# A nanobody against a Bacillota SMI1-KNR4 cell-wall protein

Target, an SMI1-KNR4 cell-wall protein from Bacillota (possibly a single domain of it): MKTFYIDESIYKYPESYEKLIELNLVDFDVWYLIESGQATRRYYDLKERYPNRSLIPFARRDDSDDIACFEIGKGSKVQLIHDFTSEGFEQRKEFSDFWEWVEVAMKEMIDYNRSEEIE

Starting nanobody, numbered sequentially along the chain: EVQLVESGGGLVQPGGSLRLSCVGSGRSLSELNLGWYRQAPGQEPEFLARILISGRIFYADSVKGRFTISRDLAKSTVYLQMDYLKPEDTAVYYCNAQDKYGLDRAWGQGTQVTVSS

Predicted complex (target, then binder):
Amino acid sequence: MKTFYIDESIYKYPESYEKLIELNLVDFDVWYLIESGQATRRYYDLKERYPNRSLIPFARRDDSDDIACFEIGKGSKVQLIHDFTSEGFEQRKEFSDFWEWVEVAMKEMIDYNRSEEIE
Amino acid sequence: EVQLVESGGGLVQPGGSLRLSCVGSGRSLSELNLGWYRQAPGQEPEFLARILISGRIFYADSVKGRFTISRDLAKSTVYLQMDYLKPEDTAVYYCNAQDKYGLDRAWGQGTQVTVSS
């Protein structure tokens, strides 16, 4: 059974994130949740690239280097990070909570699939 | 480890076309997500296109309809066909390979594309 979190001793996820996993809503075609092993590896890679932040990566997409992250000290807010950029250029957007990010991720899935139907 | 070498860059007039090639060695390209990025002076790298291990293809909105990614796994090569080039396409173009998780990445050295009248 796949899991989608890093070690609980490092970070306790918002209840909203747990609910999404409970509903098995882990792949939105454009965005998808990062499996635990890969999330843990990327957590440490992000500490190396952005040492002044404690980013908790939870979702990625294949058509860019964007990742969605929680951040220690920022509650349930979601940070949209453009990974592999120079330190100080990675922050793209902040969502007020996880549900706001989910709404956008679902809209992107719908828009992408609607455009594929026309083609 | 995979090594990537780009070629095909050069000077071209607006509206023209170029085809970039990227030859991979050291590891089979059939195991990697393959892509193209570009970087203009003073800007961060920009994603352009990716072809996944599965063959699924993605394009950035800025190049969709003008650029085409493809691969020839038997020749260990990934291509970027660029049509209807504009001055804003001027940049160094990089071939990129990643594992299926986007964690282990390799880059070529880049090839310059200049679109100028």

All structures and outcomes described here were computed, and none was confirmed by experiment.

## L52→K and L103→F

Bearing L52→K and L103→F, the nanobody was predicted to bind far less strongly than the starting design. Its L52, in CDR2, had rested against the target's loop residue D62, while L103, in CDR3, had lain against Q38, R41 and R42 on a target helix. The mutant could not be placed reliably, so no new contacts could be read. Lysine seemed a natural partner for aspartate, and a rigid phenyl ring may have fitted the helix poorly, but the two effects could not be separated.

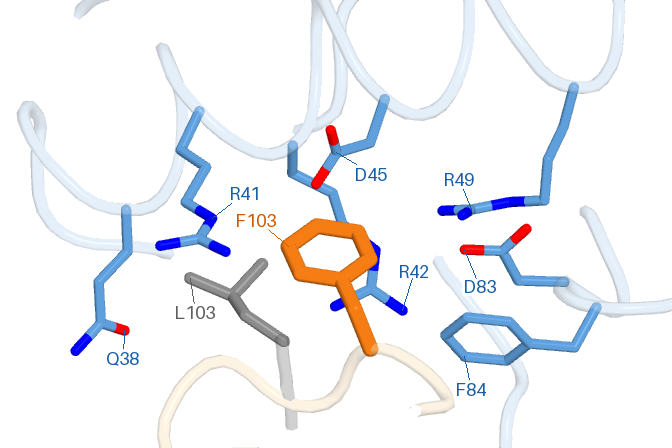
Close-up of L103→F near target Q38, R41 and R42, with the old side chain in gray, the new one in orange and target residues in blue. In every panel, a dashed line is a polar contact in that particular model; the text goes by what most predictions agree on, which may be fewer bonds.

## K100→S and Y101→D

With K100→S and Y101→D in CDR3, the modelled grip was about the same, and the starting design remained the current lead. K100 had only grazed the target's R60, and serine made no lasting contact. Aspartate at 101 kept the tyrosine's packing on target Q38 and its backbone hydrogen bond to R42, and added a hydrogen bond to Q38. Backbone bonds from 101 to R60 and from the binder's G102 to R42 were lost. Gains and losses may have balanced, and the aromatic ring appeared dispensable in this pairing.

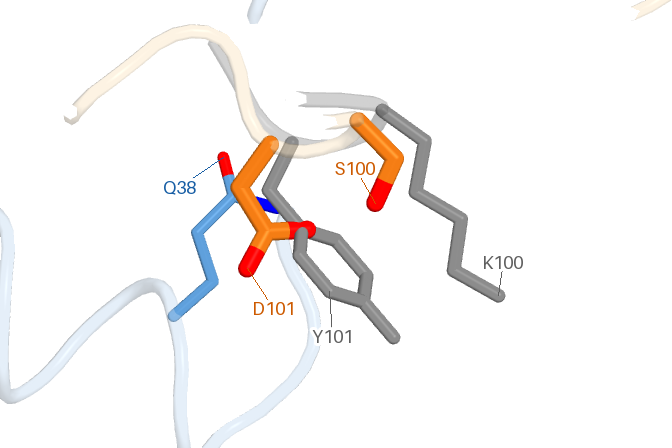
Close-up of Y101→D and K100→S, with target Q38.

## Q98→Y and G102→I

For Q98→Y with G102→I, computed binding fell far below that of the current lead. Q98 in CDR3 had brushed the target's R60 and D65, and the backbone of G102 had been hydrogen-bonded to R42. No dependable binding mode emerged. Glycine fits tight spaces and adopts backbone angles that branched isoleucine resists, so the loop may have been distorted, although the larger residue at 98 could also have interfered.

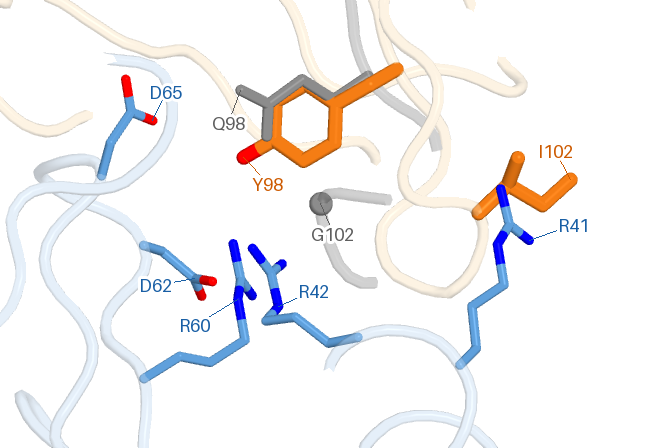
Close-up of G102→I and Q98→Y laid onto the earlier design's pose, with target R42, R60 and D65.

## L29→F and I53→N

The expected effect of L29→F and I53→N was that binding became neither stronger nor weaker. Neither position, in CDR1 and CDR2 respectively, touched the target consistently before or after mutation. That probably explained why added bulk at one and added polarity at the other mattered so little. Neither mutation was kept.

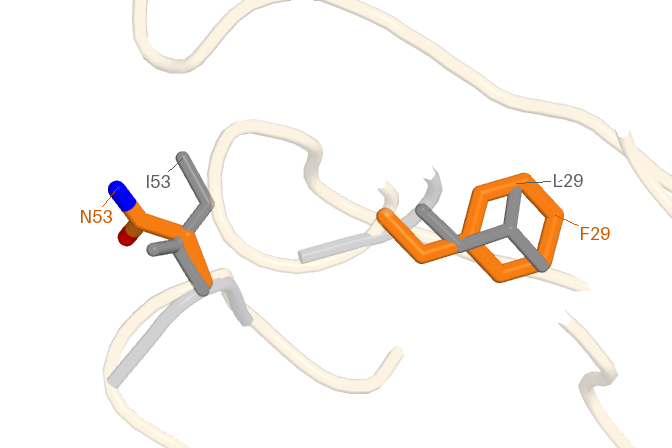
Close-up of L29→F and I53→N, with no target residue near enough to be drawn.

## F58→R and L103→Y

Against the current lead, the mutant with F58→R and L103→Y was predicted to be much weaker. The CDR2 ring of F58 had covered the target's D62 and D63, and the mutant found no convincing position on the target. Arginine offered those aspartates a complementary charge but gave up the phenyl surface, while tyrosine again put a ring at 103 beside the target helix. Either change could have been responsible.

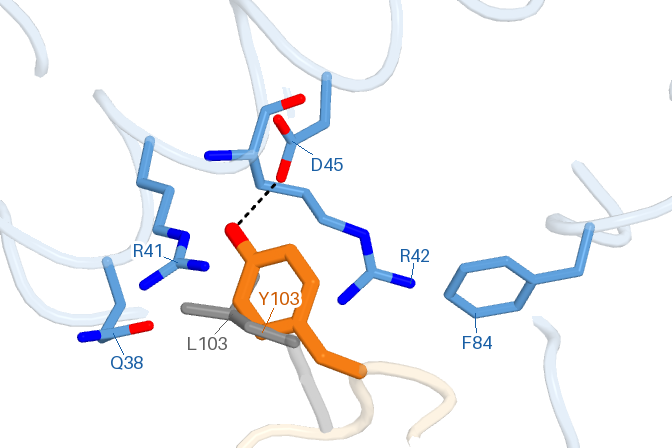
Close-up of L103→Y, with target Q38, R41, R42, D45 and F84.

## F58→L and G102→Y

The mutant carrying F58→L and G102→Y was classed as sharply lower in predicted affinity. Its orientation on the target was uncertain. Leucine kept position 58 hydrophobic but offered target D62 and D63 a smaller, less flat surface. Tyrosine introduced a large ring where the glycine backbone had approached R42, making crowding a plausible second cause.

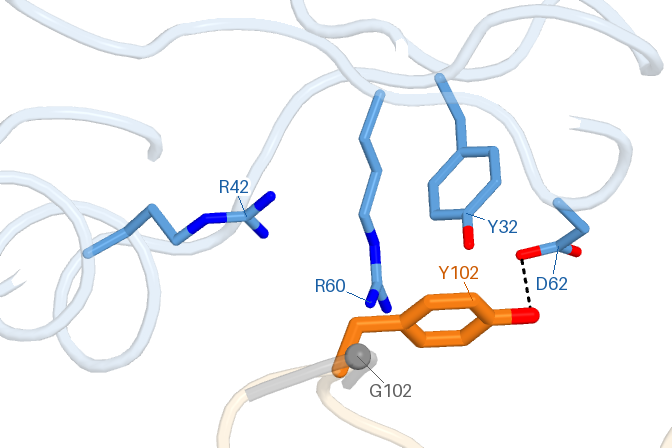
Close-up of G102→Y, with target Y32, R42, R60 and D62.

## G102→D and R105→T

Bearing G102→D and R105→T, the nanobody was expected to bind far less strongly. R105 in CDR3 had formed a salt bridge with the target's D65 and leaned against F84, and threonine had neither the charge nor the reach to do the same. Aspartate at 102 might have suited the nearby target arginines, but it also displaced the glycine. No credible complex was obtained to distinguish these effects.

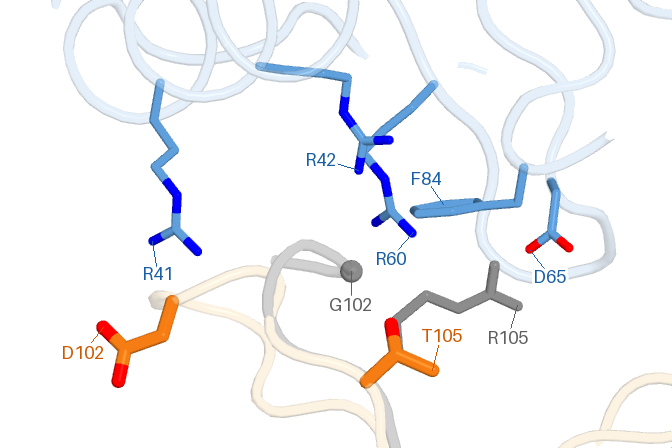
Close-up of G102→D and R105→T laid onto the earlier design's pose, with target R42, R60, D65 and F84.

## L52→Y and L103→Y

With L52→Y and L103→Y, the predicted grip was much worse. Tyrosines replaced the leucines that had met the target's D62 and its Q38, R41 and R42 patch, and the binding mode became unresolved. A ring at 103 had again accompanied a large loss, suggesting a poor fit there, though never in isolation.

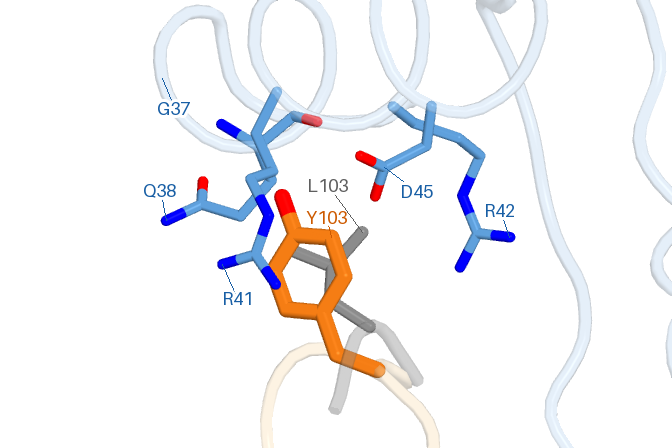
Close-up of L103→Y laid onto the earlier design's pose, with target Q38, R41, R42 and D45.

## S54→D and Q98→E

For S54→D with Q98→E, computed binding rose above that of the starting design, and this mutant became the current lead. The mutated residues did not explain the gain. Position 54 in CDR2 had no steady contact in either form, and E98 lay near the target's D65, a like charge.

The differences appeared elsewhere. The binder's R50 gained a salt bridge to D65, and its R56 left target D29 and Y112 to pair with D62, while the backbone bond from Y101 to R60 was lost. Closer engagement of the target's acidic loop by these CDR2 arginines may have outweighed the costs, but neither mutation could be credited alone.

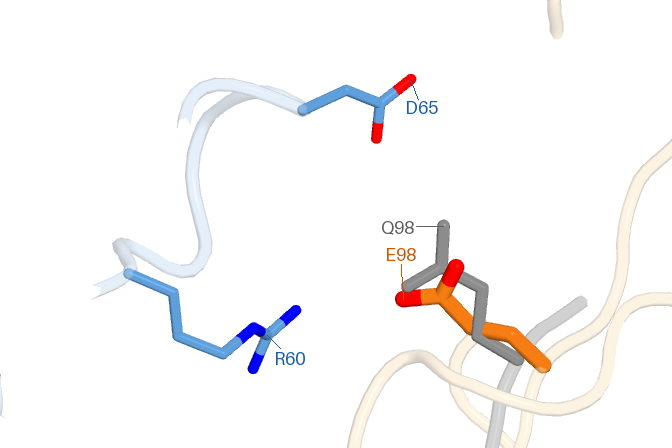
Close-up of Q98→E, with target R60 and D65.

## R50→Y and L103→E

The predicted effect of R50→Y and L103→E was much weaker binding than in the new lead. R50 had held the target loop through a hydrogen bond to the D62 backbone and the salt bridge to D65, a charge pairing that tyrosine could not supply. Glutamate at 103 was a reasonable match for target R41 and R42, but without a trustworthy placement its own effect remained unknown.

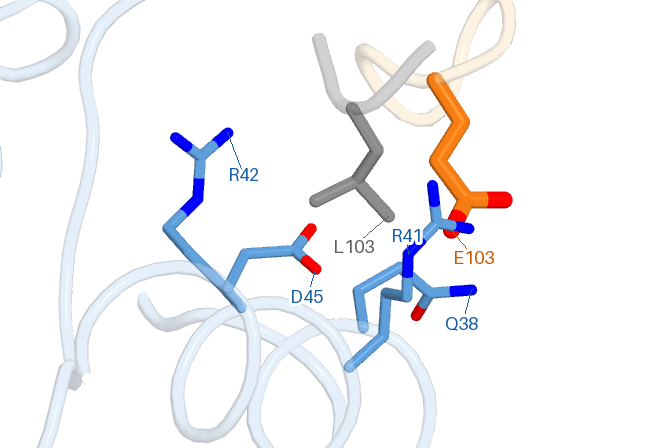
Close-up of L103→E laid onto the earlier design's pose, with target Q38, R41, R42 and D45.

## L52→K and L103→P

Relative to the current lead, the mutant with L52→K and L103→P was modelled as far weaker. It settled into no clear binding mode, so any pairing of lysine with target D62 went unseen. Proline restricts the backbone and lacks leucine's reach, and it may have bent CDR3 away from the target's Q38, R41 and R42.

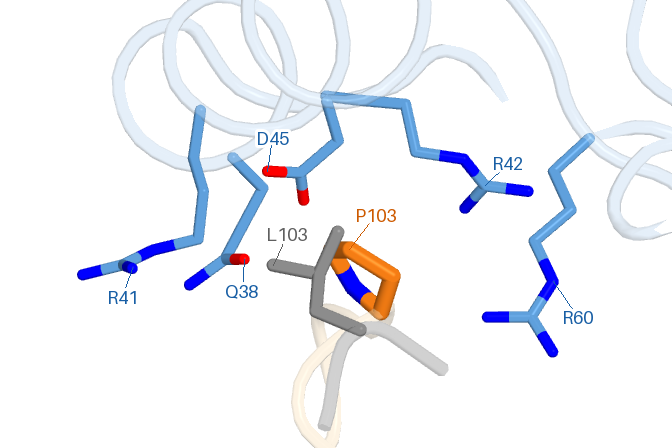
Close-up of L103→P, with target Q38, R41, R42, D45 and R60.

## E98→K and G102→Y

The combination of E98→K and G102→Y was predicted to lower affinity greatly. Lysine removed a like charge beside the target's D65 but brought a positive one toward R60. Tyrosine once more replaced the glycine whose backbone bonded to target R42. The complex was too uncertain to interpret, although the recurring losses with side chains at 102 cast suspicion on that position.

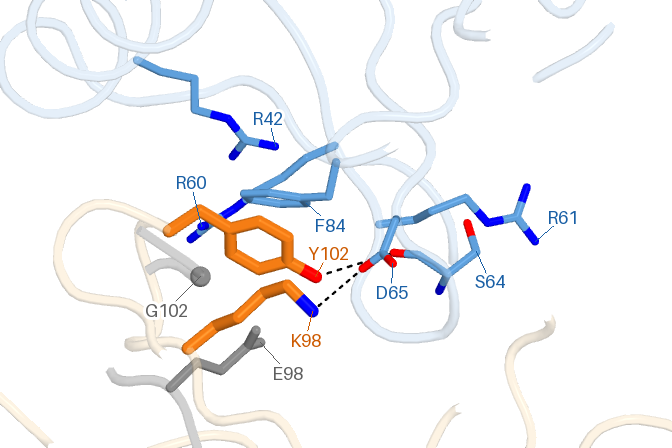
Close-up of G102→Y and E98→K, with target R42, R60, D65 and F84.

## F58→I and Y101→W

Bearing F58→I and Y101→W, the nanobody was predicted to bind much less strongly, though it still took up a defined position. Isoleucine touched the target's D63 but lost phenylalanine's contact with D62. Tryptophan kept the packing on Q38 and the backbone bond to R42, and regained the one to R60. Reduced coverage of the acidic loop was a possible cause, but such modest contact changes did not account for so large a drop.

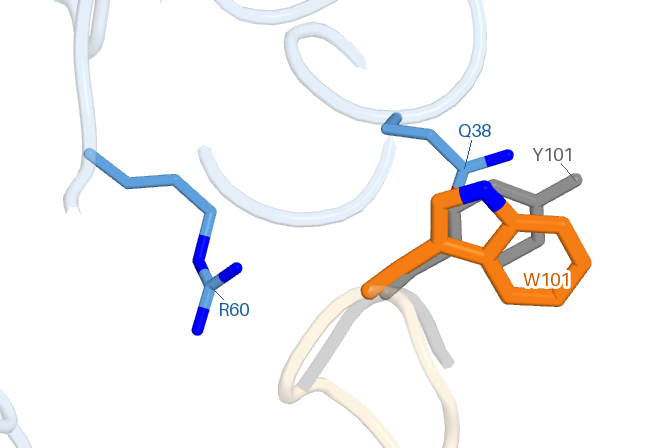
Close-up of Y101→W, with target Q38 and R60.

## R50→K and R56→Y

With R50→K and R56→Y, the computed grip was far worse. These arginines had formed salt bridges with the target's D65 and D62, respectively, and the mutant had no reliable pose. Tyrosine removed one positive charge. Lysine retained the other but lacked the flat guanidinium group that can donate hydrogen bonds in several directions, so charge alone may have been insufficient at 50.

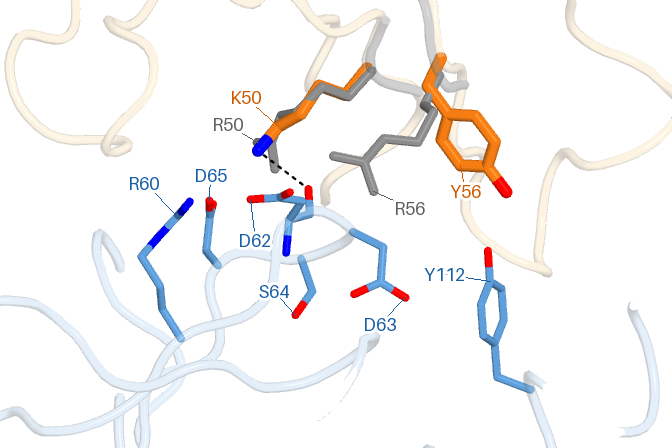
Close-up of R50→K and R56→Y, with target D62, D63, S64, D65 and Y112.

## L52→K and L103→E

For L52→K with L103→E, predicted binding exceeded that of the current lead, and both mutations were carried forward. K52 kept the packing on target D62 and added a salt bridge to it, while the binder's R56 gave up its own. E103 left Q38, packed against target R41, R42 and D45, and formed salt bridges with R42 and R49, apparently offsetting the like charges of nearby D45 and D83.

Elsewhere, the binder's F47 gained contact with target S64, and its K64 and D99 formed salt bridges with target E116 and R41, respectively. E98 no longer lay close to D65, and G102 lost its bond to R42.

Both mutations had appeared in mutants predicted to be much weaker. L52→K had fared badly on the same lead with proline at 103, so the residue at 103 decided between those two outcomes. The earlier loss with L103→E pointed to its partner, R50→Y, or to a need for K52.

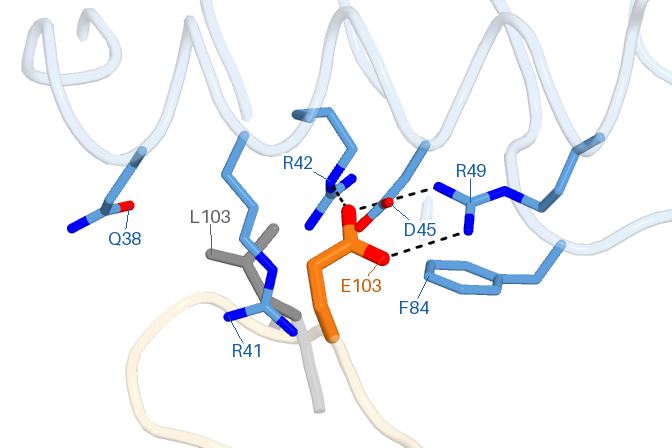
Close-up of L103→E, with target R41, R42, D45 and R49.

## R50→K and E103→W

The expected effect of R50→K and E103→W was a steep weakening of binding. In the current lead, R50 bonded to the backbone of target D62 and S64 and paired with D65, despite the nearby positive charge of R60. Lysine probably could not reproduce that network, and tryptophan could not replace the salt bridges from E103 to R42 and R49. The mutant's placement was unreliable.

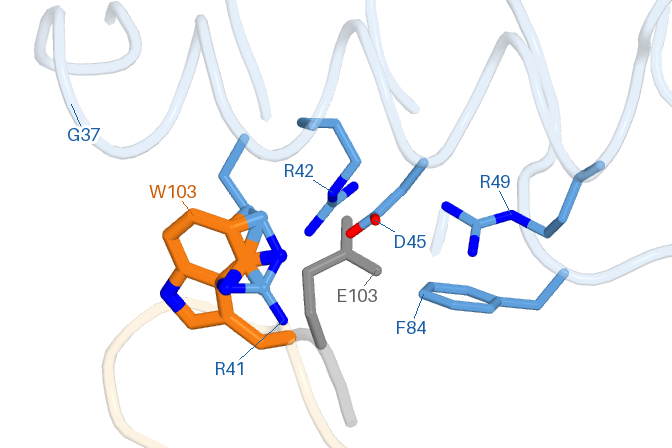
Close-up of E103→W, with target R41, R42, D45, R49 and F84.

## Y101→S and G102→L

Compared with the current lead, the mutant with Y101→S and G102→L was predicted to be far weaker, with no well-defined complex. Y101 had packed on target Q38 and made backbone bonds to R42 and R60, while G102 only skimmed R42, R60 and F84. Since aspartate had been tolerated at 101, crowding or backbone strain from leucine at 102 seemed the likelier cause, though serine may have contributed.

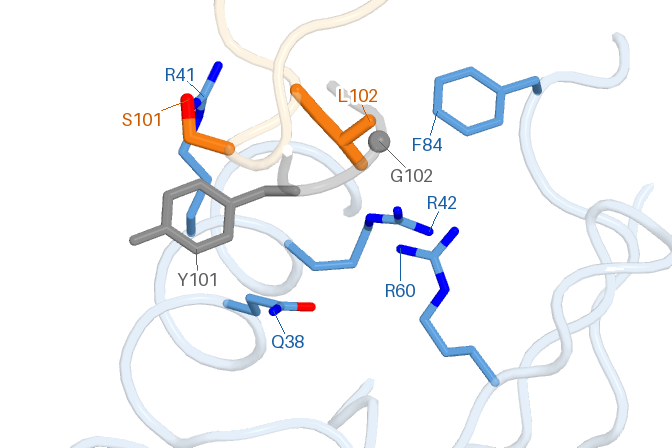
Close-up of Y101→S and G102→L laid onto the earlier design's pose, with target Q38, R42, R60 and F84.

## What the target wants from a binder

The best design carried L52→K, S54→D, Q98→E and L103→E. It was predicted to bind far better than the starting nanobody, with moderate confidence in the modelled interface.

Final sequence: EVQLVESGGGLVQPGGSLRLSCVGSGRSLSELNLGWYRQAPGQEPEFLARIKIDGRIFYADSVKGRFTISRDLAKSTVYLQMDYLKPEDTAVYYCNAEDKYGEDRAWGQGTQVTVSS

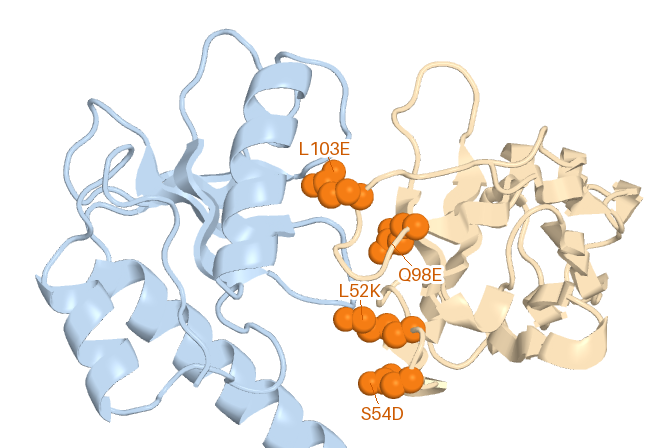
The whole final complex, with the target in pale blue, the binder in pale orange and side chains that differ from the start as orange spheres.

The predictions favored matching two oppositely charged regions of the target. Its acidic loop, D62 to D65, was best met by arginine at binder positions 50 and 105, lysine at 52 and phenylalanine at 58. The framework helped: Y37 bonded to D65, F47 packed on D63 and S64, and E44 bonded to S86 in another target loop.

The target's helical arginines suited acidic CDR3 side chains, with D99 and D104 facing R41 and E103 reaching R42 and R49. Position 101 supplied backbone hydrogen bonds and packing on Q38, with tyrosine retained and aspartate tolerated, and glycine was favored at 102.

The predictions argued against any side chain at 102, aromatic residues or proline at 103, and replacement of R50 or F58, even by similar residues. Each of these accompanied a large computed loss whenever it was tried, but always beside a second mutation, so the individual causes remained inferences.